# Mutating a minibinder against a Megamonas gp53-like protein

The target is a gp53-like domain-containing protein from Megamonas.

Target sequence: MRHRTTFIHSSSGNNLGEFNYNEKGYYWKLPNGLIFQWGYIKAEHGAGHGTDYVEFPISFTNKAIMGTGNVSNSTTGLDYNSGGVDNLTTKGMKISCDNPGAYWLAIGN

Starting binder: EDAAEALVAFMESPEGKEAFKRMVKRTLQQFGPELSEEFVEEAVALIIAMMKLMGLLEEEDEEKDEEIEELVEEIEEYKEKIQKLL

Structure prediction before any mutation:
């Protein structure tokens, strides 16, 4: 039997918060209030470079502090320039993306 | 799902792991020096291990039970180290 939420609480007596995922990606809520969120988003535009909206797996409680992305057709690294970010909010961000998609990361509280 | 498998494969590769560490490190620089490079190393290791564990549990393959138990032990070690760094 698989239980996504039960899995988060399977650790020993000391809990580093909640680690889980859903269809939008992964998240880790640390005990100090920091939240890491990350995933992969497929390009939803036509051929070539465009922008795509990342909806975060969960909303940040206070604010999204930093977001970044890296188009998946680049193997040289994760770079703000290749995955530019706009409209960073507690619920999501707009990223530059190219086919087939991009890896993304957002951190906040 | 295909996106989750791609993300795990990317992060397990040497190139992907270093790229993800750089993303985390650059993002955390906004919080000042209190989050150490050791924290970044352990946090990335925990993230990768947790994603692998979630994938293994999703497979529901009893032949993987021993691998799952080993990964759980690894994860607890990472958590212990991170807790000391916070």
């Amino acid at each position: 039997m698989r239980h996504r939420t039960t899995f988060i609480h399977s650790s020993s007596g000391n809990n580093l918060g909640e680690f889980n995922y859903n269809e939008k990606g992964y998240y880790w809520k640390l005990p100090n209030g920091l939240i890491f969120q990350w995933g992969y988003i497929k390009a939803e535009h036509g051929a070539g470079h465009g922008t795509d909206y990342v909806e975060f797996p969960i909303s940040f409680t206070n604010k999204a502090i930093m977001g970044t992305g890296n188009v998946s057709n680049s193997t040289t690294g994760l770079d703000y320039n290749s995955g530019g970010v706009d409209n960073l909010t507690t619920k999501g961000m707009k990223i530059s993306c190219d086919n087939p998609g991009a890896y993304w990361l957002a951190i906040g509280n | 799902e295909d996106a989750a498998e791609a993300l795990v494969a990317f992060m397990e590769s040497p190139e992907g792991k270093e790229a993800f560490k750089r993303m985390v490190k650059r993002t955390l620089q906004q919080f000042g020096p209190e989050l150490s490079e050791e924290f970044v190393e352990e946090a990335v290791a925990l993230i990768i291990a947790m994603m692998k564990l979630m994938g293994l549990l999703e497979e529901e393959d009893e032949e993987k039970d021993e691998e799952i138990e080993e990964l759980v032990e690894e994860i607890e070690e990472y958590k212990e180290k991170i807790q000391k760094l916070l």

All structures and binding outcomes here are computed predictions, not measurements.

## Trial 1: p.Leu7Met

The binder mutation p.Leu7Met leaves predicted binding about the same, so the starting design remains the incumbent. In helix 1, Leu7 rests against target Tyr26, Gly39 and Tyr103. Methionine trades Tyr26 for target Trp38, and elsewhere binder Met50 picks up target Ile8. The site seems to accept either of these similarly sized hydrophobic side chains.

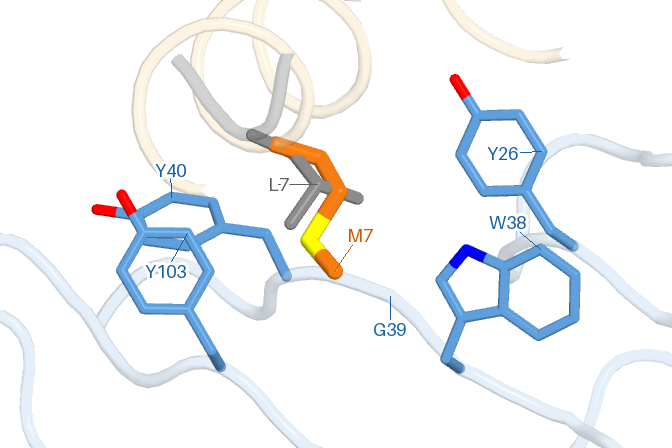
Binder p.Leu7Met beside target Tyr26, Trp38, Gly39 and Tyr103, with the old side chain gray, the new one orange and target residues blue. Dashes in these pictures mark polar contacts in a single prediction; the text follows the consensus of the predictions, so the two can differ.

## Trial 2: p.Val8Phe and p.Glu58Asp

With p.Val8Phe and p.Glu58Asp, the design is expected to be a weaker binder, and both are dropped. Val8 only grazes target Tyr26, and phenylalanine finds no lasting partner. Asp58 keeps the hydrogen bond to target Tyr21 but, being a methylene shorter, no longer lies against target Arg2. That loss is a plausible cause, though the mutations cannot be separated.

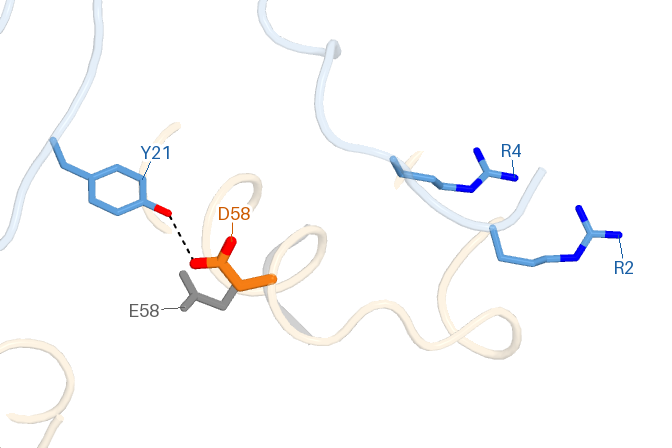
Binder p.Glu58Asp with target Arg2, Arg4 and Tyr21.

## Trial 3: p.Arg22Lys and p.Gln30Glu

Combining p.Arg22Lys and p.Gln30Glu makes the design about as likely to bind, by the model, and the incumbent stays. Lys22 gives up a marginal contact with target Leu78, which binder Ala19 also leaves. Glu30 leans on target Met66 as glutamine did, so this part of helix 2 appears to tolerate a new charge on a similar shape.

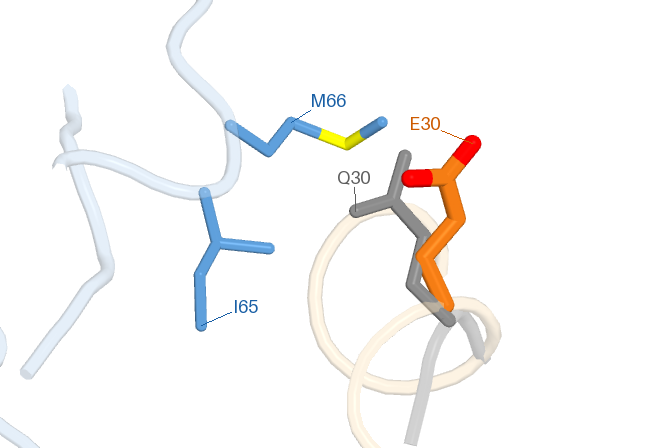
Binder p.Gln30Glu with target Ile65 and Met66.

## Trial 4: p.Phe39Met and p.Lys79Phe

The pair p.Phe39Met and p.Lys79Phe is expected to give a weaker binder and is not kept. In the incumbent, Phe39 touches target Leu30, while Lys79 hydrogen-bonds to target Ser11 and lies along Leu16. Phenylalanine has no side-chain donor to replace the lysine amine. The variant cannot be placed reliably, however, so blaming either mutation would be a guess.

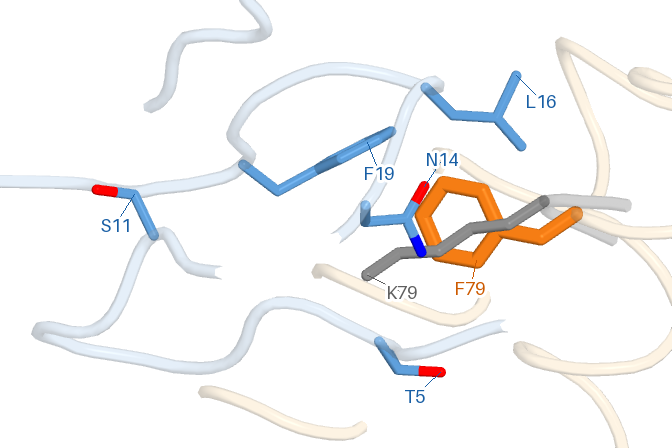
Binder position 79, the site of p.Lys79Phe, with target Ser11, Asn14 and Leu16.

## Trial 5: p.Ala19Phe and p.Glu60Trp

Predicted binding hardly moves with p.Ala19Phe and p.Glu60Trp, and neither is retained. Where Ala19 met target Leu78, the larger ring reaches target Thr68, Gly69, Asn70 and Leu105. Trp60, in a binder loop, merely brushes target His3. The contacts do not explain why the broader packing brings no benefit.

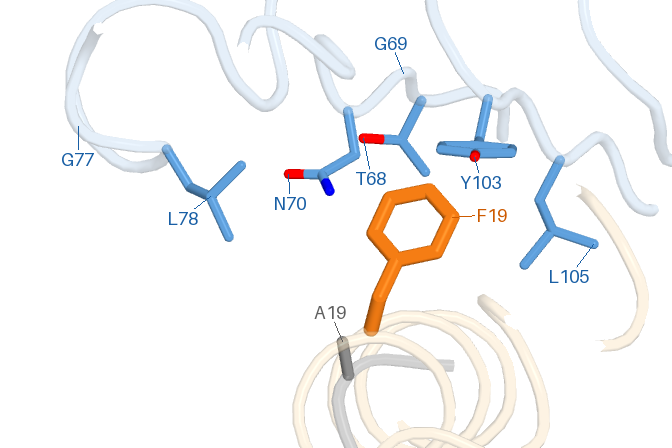
Binder p.Ala19Phe with target Thr68, Gly69, Asn70, Leu78 and Leu105.

## Trial 6: p.Phe31Asn and p.Met50Ser

After p.Phe31Asn and p.Met50Ser, the design is far less likely to bind, by the model, and the incumbent stands. Phe31 had covered target Leu34, Ile65 and Ile107, and Met50 had sat against target Phe7 and Phe19. No dependable arrangement emerges for the variant. Small polar side chains probably leave these hydrophobic patches poorly covered, though each mutation's share is unknown.

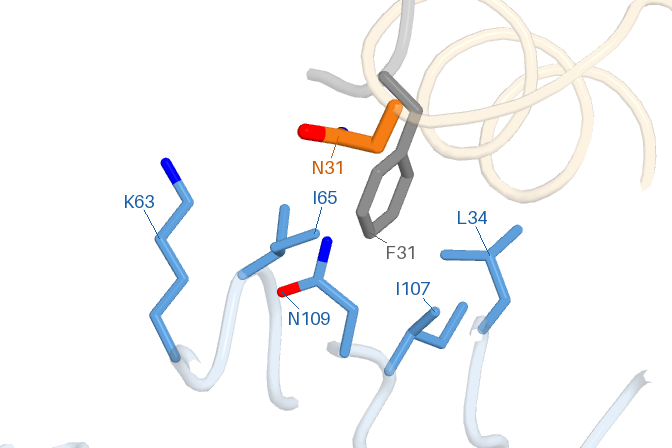
Binder position 31, the site of p.Phe31Asn, with target Leu34, Ile65 and Ile107.

## Trial 7: p.Arg26Phe and p.Met54Ala

A weaker binder is expected from p.Arg26Phe with p.Met54Ala, so both are set aside. Binder Phe26 settles onto target Met66, which arginine only skimmed. Ala54 keeps target Tyr21 but loses Phe7, Phe19 and Asn20. The packing lost from helix 3 may outweigh the gain in helix 2, but phenylalanine could carry its own cost.

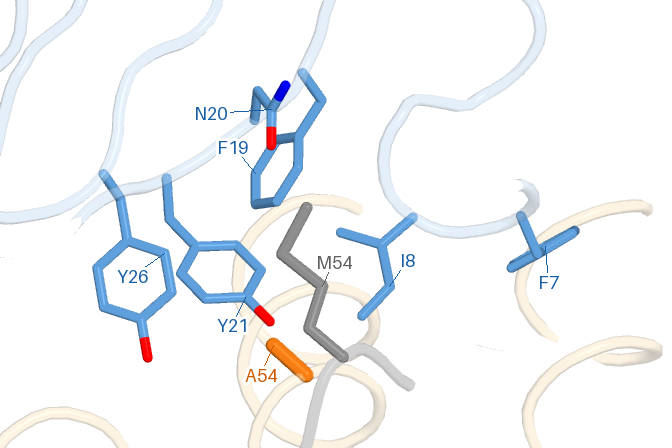
Binder p.Met54Ala with target Phe7, Phe19, Asn20 and Tyr21.

## Trial 8: p.Met23Gln

On its own, p.Met23Gln makes the design less likely to bind, by the model, and is discarded. Met23 spans target Thr68, Leu78 and Leu105, whereas glutamine holds only Thr68. The side chains are similar in length, which suggests that the polar amide suits the leucines poorly. New hydrogen bonds elsewhere, to target Tyr103 and the Ser11 backbone, do not compensate.

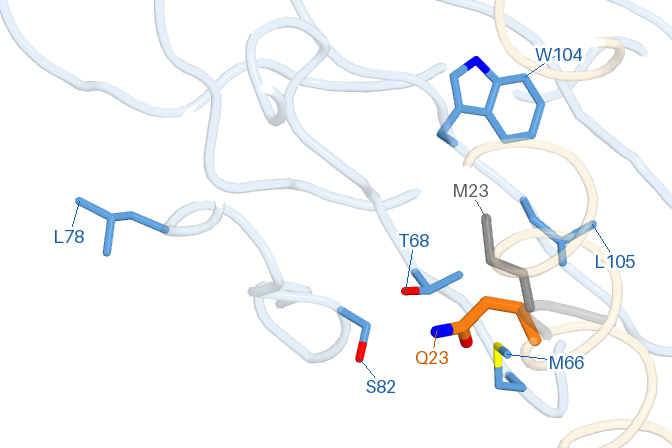
Binder p.Met23Gln with target Thr68, Leu78 and Leu105.

## Trial 9: p.Leu53Val and p.Glu58Asp

The variant carrying p.Leu53Val and p.Glu58Asp is expected to bind more weakly and is dropped. Val53 still meets target Phe7, while Asp58 again keeps its bond to target Tyr21 and loses Arg2. Seeing this pattern with a different partner mutation suggests that glutamate's reach matters, although aspartate has not been tested alone.

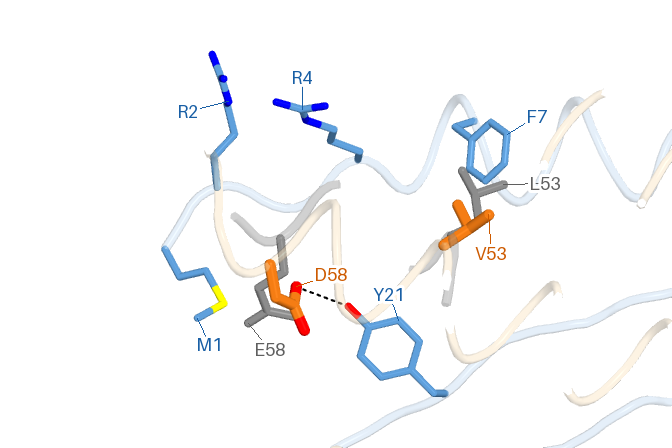
Binder p.Leu53Val and p.Glu58Asp with target Arg2, Phe7 and Tyr21.

## Trial 10: p.Ile47Met

With p.Ile47Met, the design is more likely to bind, by the model, and becomes the incumbent. In helix 3, Ile47 touched target Phe19, Trp28 and Trp38, yet methionine keeps only Trp38. Meanwhile binder Phe20 gains target Tyr103, binder Leu46 gains target Phe19, and binder Ala19 leaves target Leu78. A flexible, unbranched side chain may let its neighbours settle better on the aromatic surface, since its own contacts do not explain the gain.

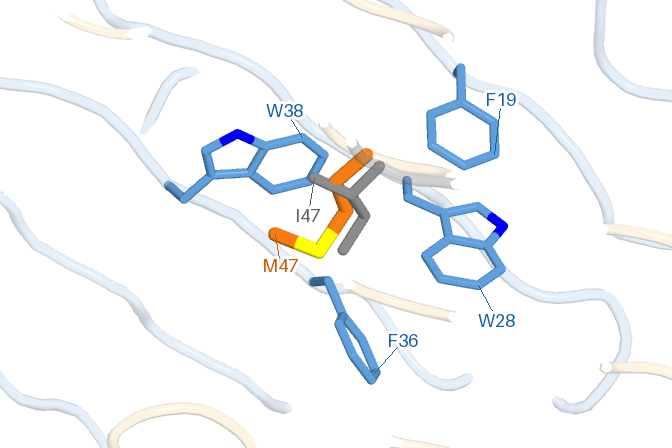
Binder p.Ile47Met with target Phe19, Trp28, Phe36 and Trp38.

## Trial 11: p.Met51Phe

Adding p.Met51Phe is expected to give a far weaker binder, so Met51 stays. Methionine fits against target Tyr26 and Trp38, and the variant has no trustworthy predicted placement. Aromatic neighbours do not guarantee room for another ring, and rigid phenylalanine probably cannot follow methionine's bends.

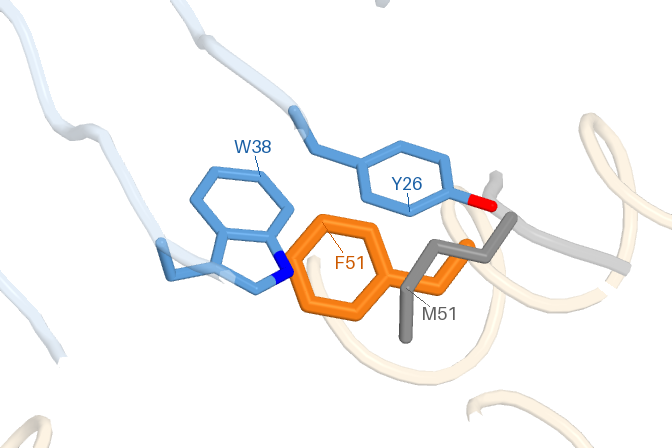
Binder p.Met51Phe, overlaid on the incumbent's pose, with target Tyr26 and Trp38.

## Trial 12: p.Glu62Gly

By the model, p.Glu62Gly leaves binding about equally likely, and it is not adopted. Neither residue at this helix 4 position holds a contact with the target, which probably explains the tolerance. Added packing elsewhere, on target Tyr21 and Asn14, makes no evident difference.

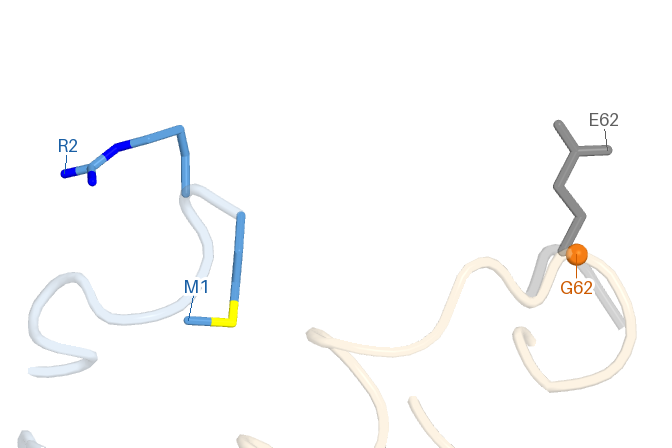
Binder p.Glu62Gly with target Met1 and Arg2.

## Trial 13: p.Glu62Lys

The charge reversal p.Glu62Lys yields an expected binder of about the same strength, leaving the incumbent in place. Lysine also finds no stable partner, although binder Leu86 now touches target Pro31. Taken with glycine, this suggests that neither size nor charge matters much here.

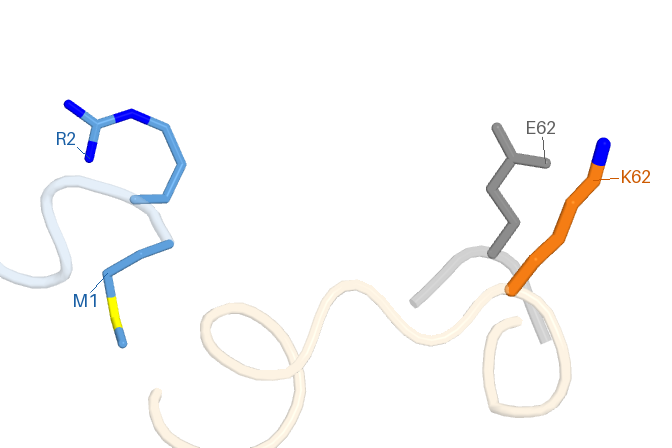
Binder p.Glu62Lys with target Met1 and Arg2.

## Trial 14: p.Met51Tyr

With p.Met51Tyr, the design is far less likely to bind, by the model, and methionine is retained. Again the variant cannot be positioned with confidence. Since rings with and without a hydroxyl fare alike, their bulk and rigidity beside target Tyr26 and Trp38 are the likelier problem.

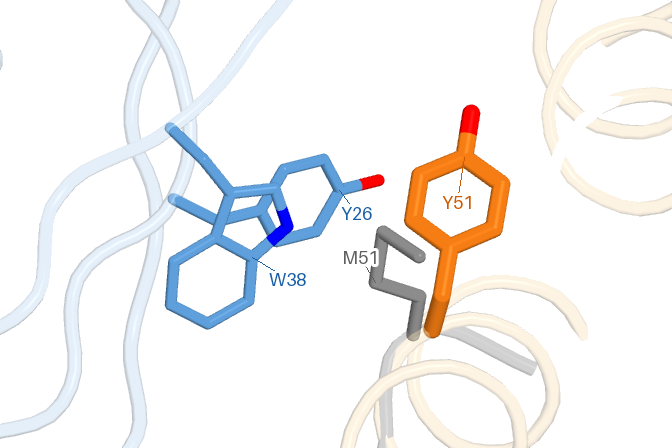
Binder p.Met51Tyr, overlaid on the incumbent's pose, with target Tyr26 and Trp38.

## Trial 15: p.Ala6Ile and p.Leu46Tyr

Together, p.Ala6Ile and p.Leu46Tyr are expected to make a stronger binder, and both join Met47 in the new incumbent. Ala6 scarcely reached target Tyr103, whereas isoleucine rests against both it and Tyr40. Tyr46 keeps leucine's contacts with target Phe19 and Trp28 and extends to Leu16.

The surroundings adjust too: binder Met47 reaches target Trp28, and binder Leu7 exchanges target Tyr103 for Trp38. Both larger side chains plausibly cover hydrophobic surface that was left exposed, but neither can take the credit alone.

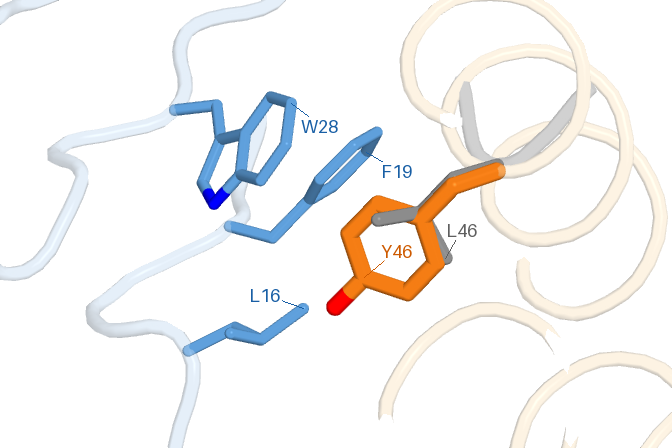
Binder p.Leu46Tyr with target Leu16, Phe19 and Trp28.

## Trial 16: p.Met54Ala

Tried alone, p.Met54Ala leaves predicted binding essentially unchanged, and the incumbent keeps methionine. Met54 now lies against target Phe19, Tyr21 and Tyr26, of which alanine retains Tyr21. The long side chain therefore looks dispensable in this design. The loss in trial 7 may have come from p.Arg26Phe, or Met54 may have mattered more before the neighbouring positions changed.

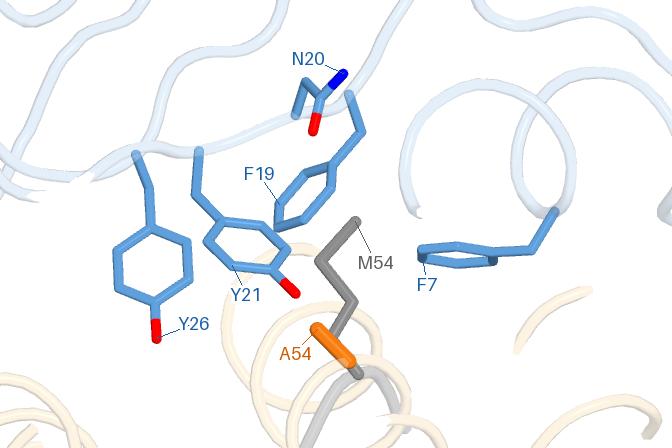
Binder p.Met54Ala with target Phe19, Tyr21 and Tyr26.

## Trial 17: p.Phe39Met and p.Asp65Met

A far weaker binder is expected with p.Phe39Met and p.Asp65Met, and neither goes forward. Phe39 covers target Leu30 and Phe36, while methionine only just reaches Leu30. Met65 loses aspartate's faint contact with target Arg2, along with any charge attraction. Both variants containing Met39 have fared badly, which points to the ring at the near end of helix 3 without isolating it.

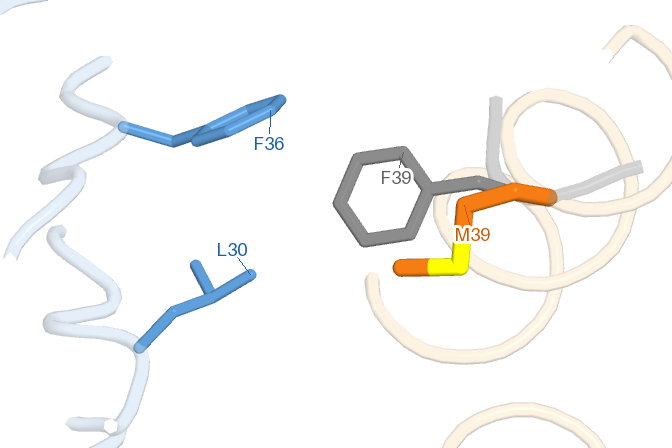
Binder p.Phe39Met with target Leu30 and Phe36.

## Trial 18: p.Ala3Asn

The design with p.Ala3Asn is about as likely to bind, by the model, so Ala3 remains. Alanine barely meets target Tyr40, while asparagine lies against it and hydrogen-bonds to its backbone. Near the binder's terminus, such a bond may do little more than replace one with water.

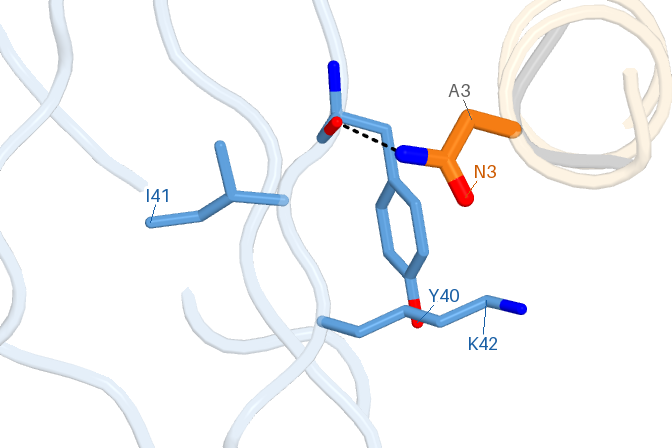
Binder p.Ala3Asn with target Tyr40, Ile41 and Lys42.

## Trial 19: p.Glu80Val

No real change in binding is expected from p.Glu80Val, and the incumbent holds. Glutamate and valine both make only glancing contact with target Asn14, so this helix 4 position seems too peripheral for the change in chemistry to count.

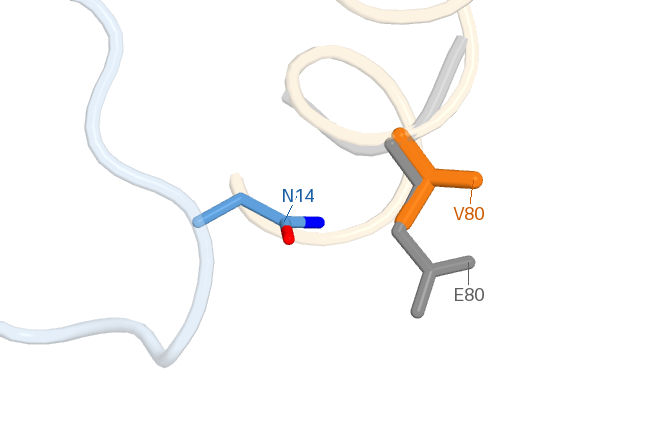
Binder p.Glu80Val with target Asn14.

## The design with p.Ala6Ile, p.Leu46Tyr and p.Ile47Met

The best design comes from trial 15 and carries p.Ala6Ile, p.Leu46Tyr and p.Ile47Met. It is expected to be a far stronger binder than the starting design, and its interface is predicted with confidence.

Final binder: EDAAEILVAFMESPEGKEAFKRMVKRTLQQFGPELSEEFVEEAVAYMIAMMKLMGLLEEEDEEKDEEIEELVEEIEEYKEKIQKLL

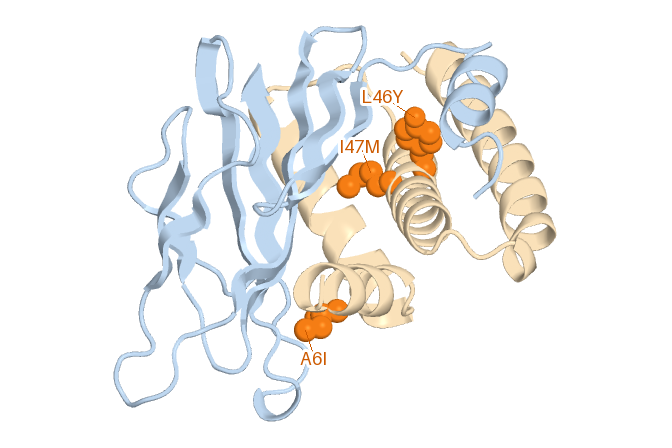
The whole final complex, with the target pale blue, the binder pale orange and side chains that differ from the start as orange spheres.

## What this target wants from a binder

The predictions favor hydrophobic side chains fitted to the target's aromatic-rich strands. On binder helix 3, that means flexible methionines at 47 and 51, against target Tyr26, Trp28 and Trp38. They also favor, as a pair, binder Ile6 on target Tyr40 and Tyr103 and binder Tyr46 across target Leu16, Phe19 and Trp28. On helix 2, nonpolar Met23 is preferred beside target Thr68 and Leu105.

Evidence from paired mutations is less certain, but supports keeping the binder's rings at 31 and 39, hydrophobic Met50, and the long hydrogen-bonding side chains of Glu58 and Lys79.

The predictions argue against a ring at binder position 51, glutamine at 23, and small polar residues together at 31 and 50. Mutations at the peripheral positions 3, 62 and 80 offer little, and extra contacts alone do not reliably improve predicted binding.